Researcher: The target is YojE, from Bacillaceae: MDGKDLLHAYRQLWVNRSLTVEKNEIETLFIAIEKDLKDEMTHPRLRKSFNEKFHLAIKRIVSSLLSDNQKVKLIDCHIVVLEKLKKNNEGER

The starting binder is a nanobody: QLQLVESGGGLVQAGGSMRLSCAASRNIMYYFVGWHRQAPGKQRELVAKIIVNFDEYADSVKGRFTISRDNTKNTVYLQMNSLKVEDTAVYYCAAHEYSEGEEYWGQGTQVTVSS

Predicted complex (target, then binder):
Amino acid sequence: MDGKDLLHAYRQLWVNRSLTVEKNEIETLFIAIEKDLKDEMTHPRLRKSFNEKFHLAIKRIVSSLLSDNQKVKLIDCHIVVLEKLKKNNEGER
Amino acid sequence: QLQLVESGGGLVQAGGSMRLSCAASRNIMYYFVGWHRQAPGKQRELVAKIIVNFDEYADSVKGRFTISRDNTKNTVYLQMNSLKVEDTAVYYCAAHEYSEGEEYWGQGTQVTVSS
């Protein structure tokens, strides 16, 4: 399963959401997940936490019509992004 | 700073196998990690790269080389099988985050394939 196929599967989770085009499909997928977990589409004062957004994303993936293999791979990607976001917030500089 | 240290290079006969290791100084789970090589007088070229469960290969090594990772050791491997004299090069490990442009490079390890 390549990144193009998984990016297409990720797009199936959303209705009428366009993704910012990046250098390649895998990078596009990870950046899209990052923006979702940061709750960037929501007004800053109303944004949900990374953990809350992660929970919602996992529920969306699990309840979808995607194949089990696609679901596992997307969950793996979300875990990686969540780990990055948590590390960046731990006092980093 | 992310530090990368390559090991496993050396001399091997054509048709043989060799495994390179790239040990990272900290967690590289969210990095693209790649192996590059540079033969004398040639441009440096990407050989293989990996992030999470996505791996890609140069056409010249498909079916012979396998990139993999061990997150418990913060290490990325390049398994090289059916080696050819043309595979002789210095092999470099490189890494960057999926959303940032900064790259980190190792010092390289020499692979020499004799006939």
């Amino acid at each position: 399963m390549d990144g193009k196929d998984l990016l297409h599967a990720y797009r199936q989770l959303w209705v009428n959401r366009s993704l910012t085009v990046e250098k390649n499909e895998i990078e596009t997928l990870f950046i899209a997940i990052e923006k979702d977990l940061k709750d960037e589409m929501t007004h800053p004062r109303l944004r949900k936490s990374f953990n809350e957004k992660f929970h919602l994303a996992i529920k969306r993936i699990v309840s979808s019509l995607l194949s089990d293999n696609q679901k596992v791979k997307l969950i793996d990607c979300h875990i990686v992004v969540l780990e990055k976001l948590k590390k960046n917030n731990e006092g980093e500089r | 700073q992310l530090q990368l240290v390559e090991s496993g290079g050396g001399l091997v006969q054509a048709g043989g196998s060799m495994r390179l290791s790239c040990a990272a100084s900290r967690n590289i789970m969210y990095y693209f990690v790649g192996w590059h090589r540079q033969a004398p007088g040639k441009q440096r070229e990407l050989v293989a790269k990996i992030i999470v469960n996505f791996d890609e290969y140069a056409d010249s090594v498909k079916g012979r080389f396998t990139i993999s990772r061990d997150n418990t050791k913060n290490t990325v491997y390049l398994q090289m099988n059916s080696l050819k004299v043309e595979d002789t090069a210095v092999y470099y490990c490189a890494a960057h985050e999926y959303s940032e442009g900064e790259e980190y490079w190792g010092q390289g390890t020499q692979v020499t394939v004799s006939s």

Where does it sit?

Modeller: On a mostly helical surface, where the target's hydrophobic Leu6, Ile26, Phe30 and Val80 lie among charged residues such as Glu34, Asp76 and Lys84. Numbering runs sequentially along each chain, without an antibody scheme. All structures and binding changes here are computed, with no measurement to confirm them.

Researcher: The first step changes Ile51 to His and Asn53 to Ser in CDR2, and Ser99 to Asn in CDR3. On the target, Ile51 touches Phe30, while Asn53 and Ser99 hydrogen-bond to Asp76 and Lys84 respectively. What happens?

Modeller: Predicted affinity stays about level, so the starting design remains the baseline. His51 meets target Ile26, Ser53 makes a backbone hydrogen bond with target Lys73, and Asn99 keeps the bond to Lys84. The exchanged contacts may balance out.

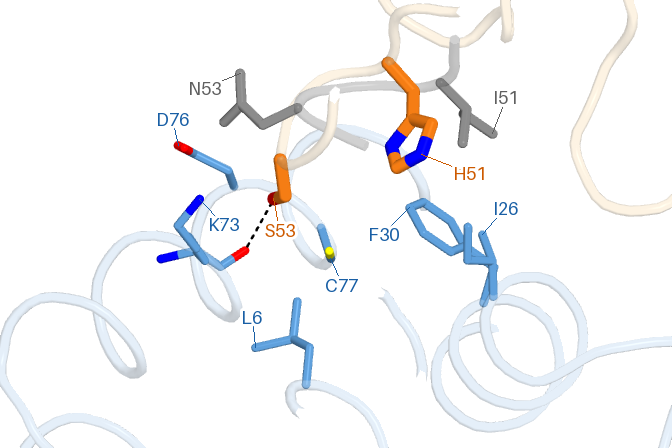
Asn53 to Ser and Ile51 to His near target Ile26, Phe30, Lys73 and Asp76, with old side chains gray, new ones orange and target residues blue. Only one of the repeated predictions is pictured each time, with dashes for its possible hydrogen bonds; a bond that most other predictions lack is treated as absent in the text.

Researcher: What about Glu100 to Ile, at a CDR3 position with no stable target contact?

Modeller: The predicted effect is neutral, and the baseline stands. Isoleucine finds no lasting partner either, which probably explains why the swap matters little.

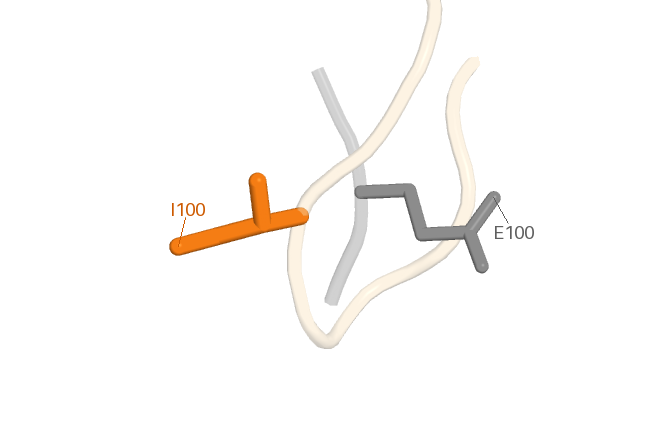
Glu100 to Ile, with no target residue near enough to draw.

Researcher: Next come Tyr30 to Glu in CDR1, with Glu97 to Met and Tyr98 to Lys in CDR3. Tyr30 lies against target Lys84 and Lys87, and Glu97 forms a salt bridge with Lys84. Tyr98 spans target Phe30, Ile31, Glu34, Val81 and Lys84.

Modeller: This is a poorer predicted binder and is dropped. It cannot be placed reliably on the target. Losing two aromatic rings and a salt bridge could be responsible, but their effects cannot be separated.

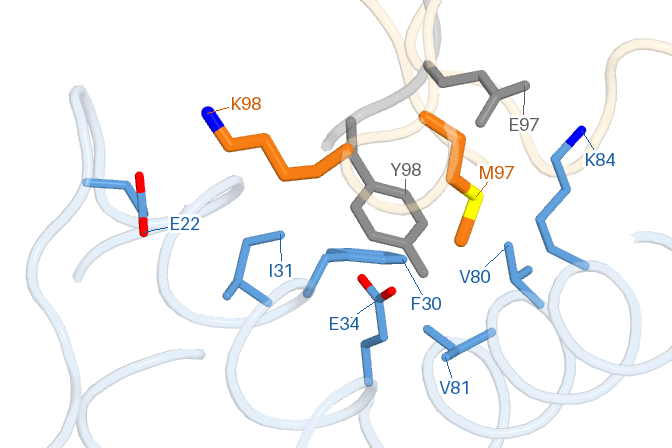
Tyr98 to Lys and Glu97 to Met, with target Phe30, Glu34 and Lys84.

Researcher: And Asp55 to Thr with Glu56 to Trp, in CDR2? Asp55 has no regular partner, and Glu56 only grazes target Ile26.

Modeller: Predicted affinity rises sharply, making this the baseline. The binder shifts, and Thr55 forms a backbone-to-backbone hydrogen bond with target Gly3. Trp56 rests against target Lys4, Asn24, Glu25 and Ile26, hydrogen-bonding to Glu25. Its broad ring probably buries more surface, and shedding two negative charges may suit this acidic neighbourhood, though neither substitution is tested alone.

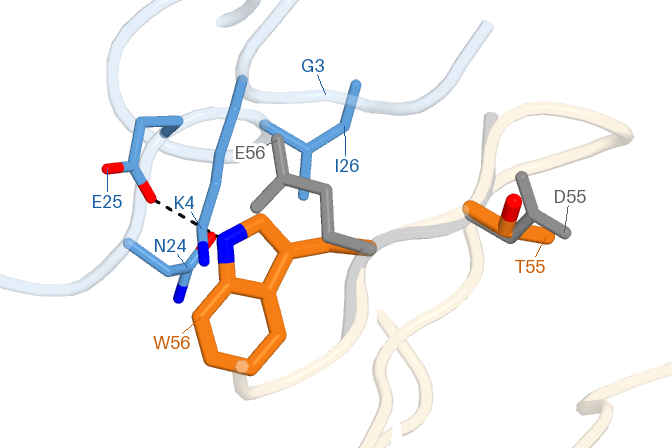
Glu56 to Trp and Asp55 to Thr near target Gly3, Lys4, Asn24, Glu25 and Ile26, with the old binder laid onto the new pose.

Researcher: Now Tyr30 to Trp, Ser99 to Leu and Gly101 to Asp. In this baseline Tyr30 touches target Val80, Glu83 and Lys87, hydrogen-bonding to Glu83. Ser99 touches target Ile31, and Gly101, also in CDR3, has no settled contact.

Modeller: The modelled interaction gets stronger, and all three carry forward. Trp30 covers target Val80, Glu83 and Lys84, Leu99 reaches target Glu34 and Lys84, and Asp101 remains unengaged. Binder Glu97 regains its salt bridge to Lys84. The larger hydrophobic side chains may help by covering the carbon stretches of these charged residues.

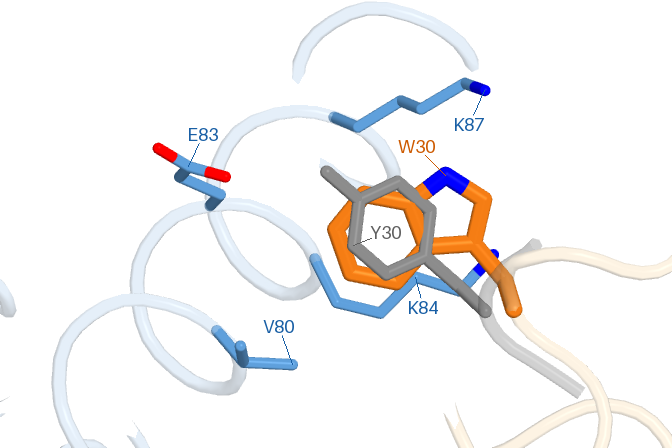
Tyr30 to Trp, with target Val80, Glu83, Lys84 and Lys87.

Researcher: What does Met29 to Tyr do? By now this CDR1 methionine has no persistent target contact.

Modeller: It gives a better predicted binder, which becomes the baseline. Tyr29 has no persistent contact either, so the contacts do not explain the gain.

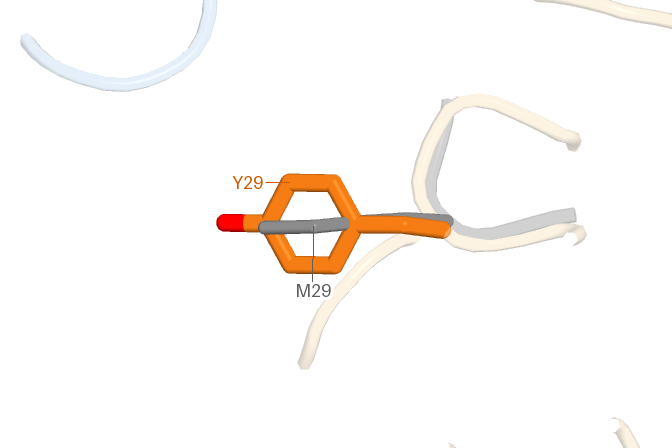
Met29 to Tyr, with no target residue close enough to show.

Researcher: Then Trp56 to Arg, replacing the ring against target Lys4, Asn24, Glu25 and Ile26?

Modeller: Predicted affinity falls steeply, so tryptophan stays. No dependable pose emerges. Arginine might pair with Glu25, but presumably cannot replace the broad ring, and it could repel Lys4.

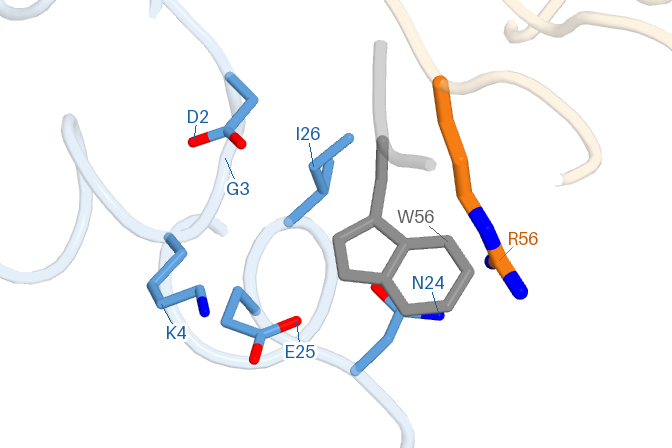
Trp56 to Arg, with target Lys4, Asn24, Glu25 and Ile26.

Researcher: How about Phe32 to Arg in CDR1? The phenylalanine sits against target Ile26, Glu27 and Phe30.

Modeller: The predicted effect is strongly negative, and Phe32 is retained. The variant's placement is uncertain. Burying a charge beside Ile26 and Phe30 probably costs more than Glu27 could repay.

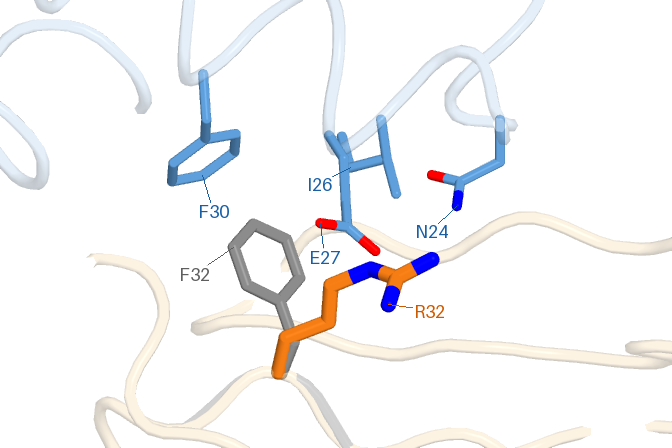
Phe32 to Arg near target Ile26, Glu27 and Phe30, with the variant laid onto the earlier design's pose.

Researcher: The next step pairs Ile51 to Leu with Tyr98 to Asp. Both old residues touch target Phe30. Tyr98 also hydrogen-bonds to its backbone and contacts target Val81 and Lys84.

Modeller: The modelled interaction gets weaker, and neither is kept. Leu51 still touches target Phe30. Asp98 forms a salt bridge with target Lys84, but sits near the like charge of target Glu34. That repulsion and the missing ring may outweigh the bridge, although Leu51 could contribute.

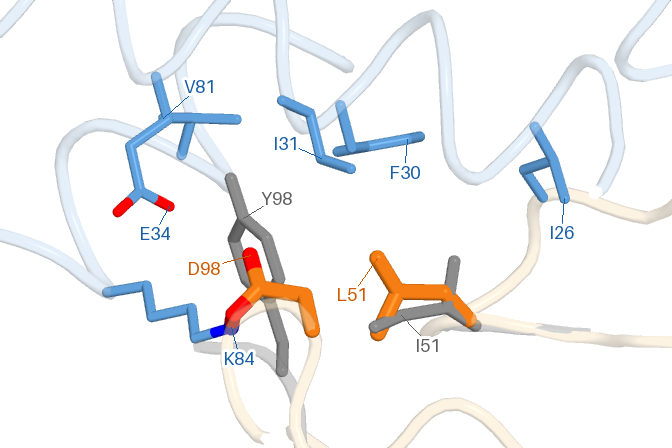
Tyr98 to Asp and Ile51 to Leu, with target Phe30, Glu34, Val81 and Lys84.

Researcher: What of Val52 to Ile with Phe54 to Met, in CDR2? Val52 meets target Val80, while Phe54 nestles among target Leu6, Ile26, Phe30, Asp76 and Cys77.

Modeller: That is a far poorer predicted binder, so the baseline holds. It has no trustworthy pose. Both substitutions remain hydrophobic, which suggests that shape matters at one or both positions.

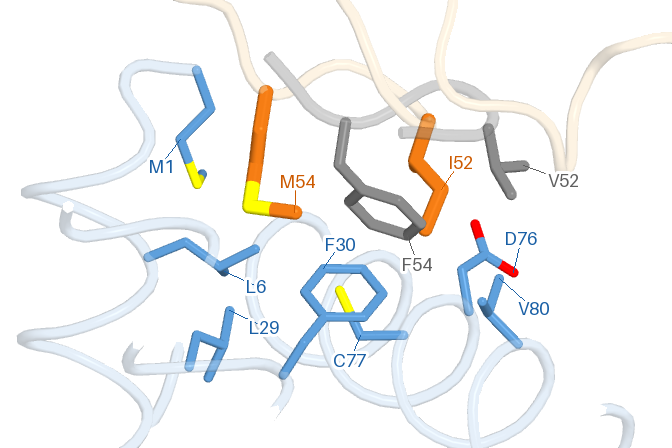
Phe54 to Met and Val52 to Ile, with target Leu6, Phe30, Cys77 and Val80.

Researcher: And Trp30 to Asn with Phe54 to Ile? Trp30 currently lies along target Val80, Glu83, Lys84 and Lys87, and Phe54 occupies that same pocket.

Modeller: Predicted affinity falls a long way, and the pair is discarded. Asn30 only brushes target Val80 and Glu83. Ile54 keeps target Leu6, Ile26 and Cys77 but loses Phe30 and Asp76. Reduced packing at either position could account for it.

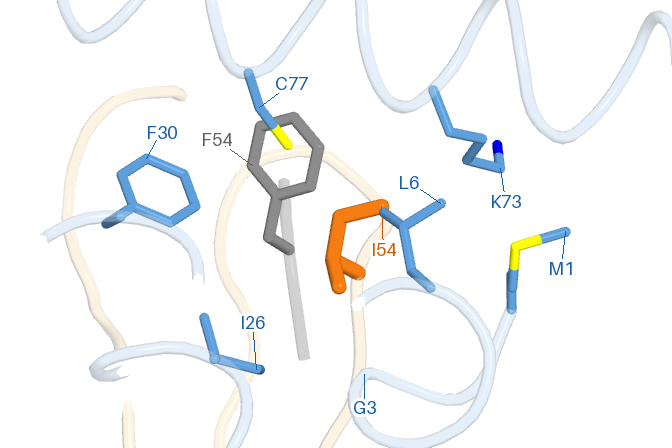
Phe54 to Ile, with target Leu6, Ile26, Phe30 and Cys77.

Researcher: What about Tyr98 to Val alone, replacing the ring beside target Phe30, Val81 and Lys84?

Modeller: The predicted effect is negative, so Tyr98 remains. Valine scarcely reaches Phe30 and Lys84. It is probably too short, and it has no hydroxyl to bond with the target's backbone.

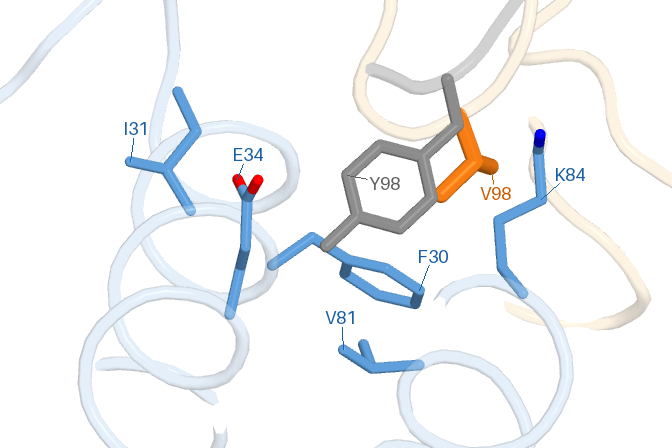
Tyr98 to Val, with target Phe30, Val81 and Lys84.

Researcher: And Val52 to Leu, at the contact with target Val80?

Modeller: The modelled interaction gets much weaker, and valine stays. Leu52 still meets Val80, but binder Trp56 loses its packing against target Glu25, and binder Tyr57 loses backbone hydrogen bonds with target Asp2 and Lys4. The extra bulk may nudge the rest of CDR2 out of place.

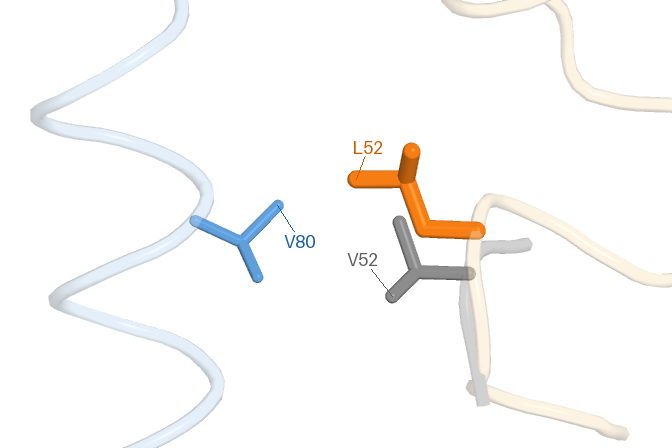
Val52 to Leu, with target Val80.

Researcher: Next are Ala58 to Asp, Tyr98 to Ile and Leu99 to Gln. On the target, CDR2's Ala58 skims Lys4, Tyr98 contacts Phe30, Val81 and Lys84, and Leu99 meets Glu34 and Lys84.

Modeller: Predicted affinity is essentially unchanged, and the baseline is kept. Asp58 has no stable partner. Ile98 lies against target Phe30, Ile31, Glu34 and Lys84, while Gln99 touches Glu34 and hydrogen-bonds to target Lys38 and Glu40. Isoleucine may preserve packing that valine cannot, or glutamine's bonds may offset a loss.

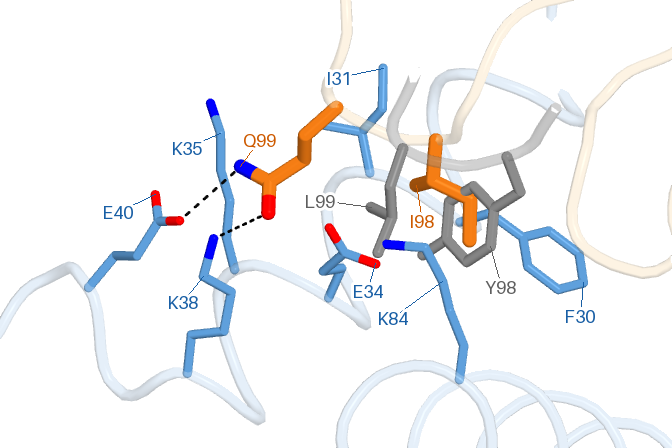
Tyr98 to Ile and Leu99 to Gln, with target Phe30, Glu34, Lys38, Glu40 and Lys84.

Researcher: What follows from Glu97 to Lys, at the salt bridge with target Lys84?

Modeller: A much poorer predicted binder, which is set aside. Lys97 lies near target Lys84 and Arg93, probably turning attraction into repulsion, and binder Leu99 loses contact with Lys84.

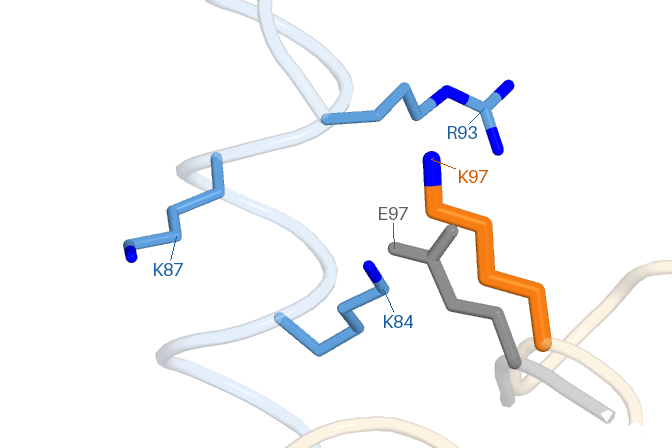
Glu97 to Lys, with target Lys84, Lys87 and Arg93.

Researcher: And Phe54 to Leu alone, in the pocket of target Leu6, Ile26, Phe30, Asp76 and Cys77?

Modeller: Predicted affinity falls sharply, so phenylalanine is kept. Leu54 touches target Gly3, Leu6 and Ile26, the binder shifts, and its Trp30 leaves target Glu83, Lys84 and Lys87. The flat ring apparently anchors the pose, consistent with the methionine and isoleucine variants.

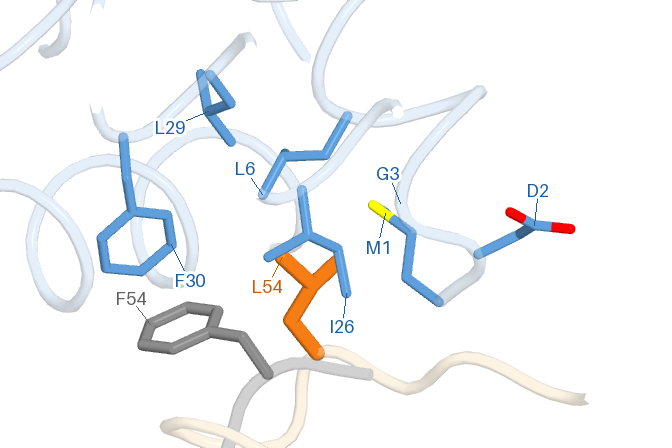
Phe54 to Leu, with target Gly3, Leu6, Ile26 and Phe30.

Researcher: Which design comes out best overall?

Modeller: The one combining Met29 to Tyr, Tyr30 to Trp, Asp55 to Thr, Glu56 to Trp, Ser99 to Leu and Gly101 to Asp. It is a far better predicted binder than the start, with a confidently modelled interface.

Its sequence is: QLQLVESGGGLVQAGGSMRLSCAASRNIYWYFVGWHRQAPGKQRELVAKIIVNFTWYADSVKGRFTISRDNTKNTVYLQMNSLKVEDTAVYYCAAHEYLEDEEYWGQGTQVTVSS

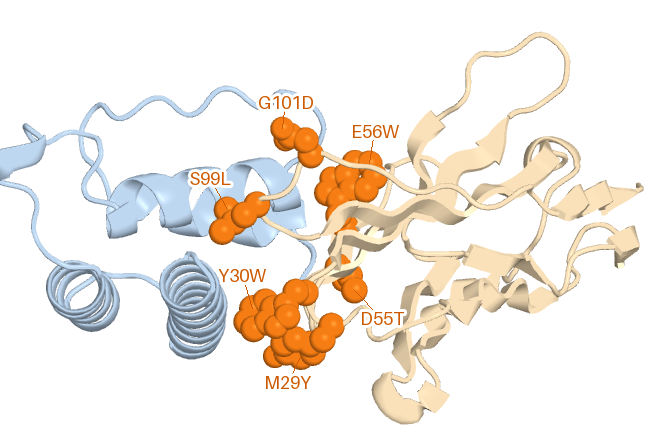
The whole final complex, with the target pale blue, the binder pale orange and side chains that differ from the start as orange spheres.

Researcher: So what does this target want from a binder?

Modeller: The predictions favor aromatic rings on the binder: Phe54 in the pocket by target Leu6 and Cys77, Trp56 beside target Lys4 and Ile26, and Phe32 against target Ile26 and Phe30. They also favor compact Val52 against target Val80 and acidic Glu97 opposite target Lys84. Binder position 98 seems to need enough hydrophobic bulk to reach target Phe30, as tyrosine does. The binder's Trp30, Thr55 and Leu99 are supported only in combination, and its Tyr29 helps for no evident reason.

In the binder, the predictions argue against arginine at 32 or 56, lysine at 97, a short side chain at 98, extra bulk at 52 and an aliphatic replacement at 54.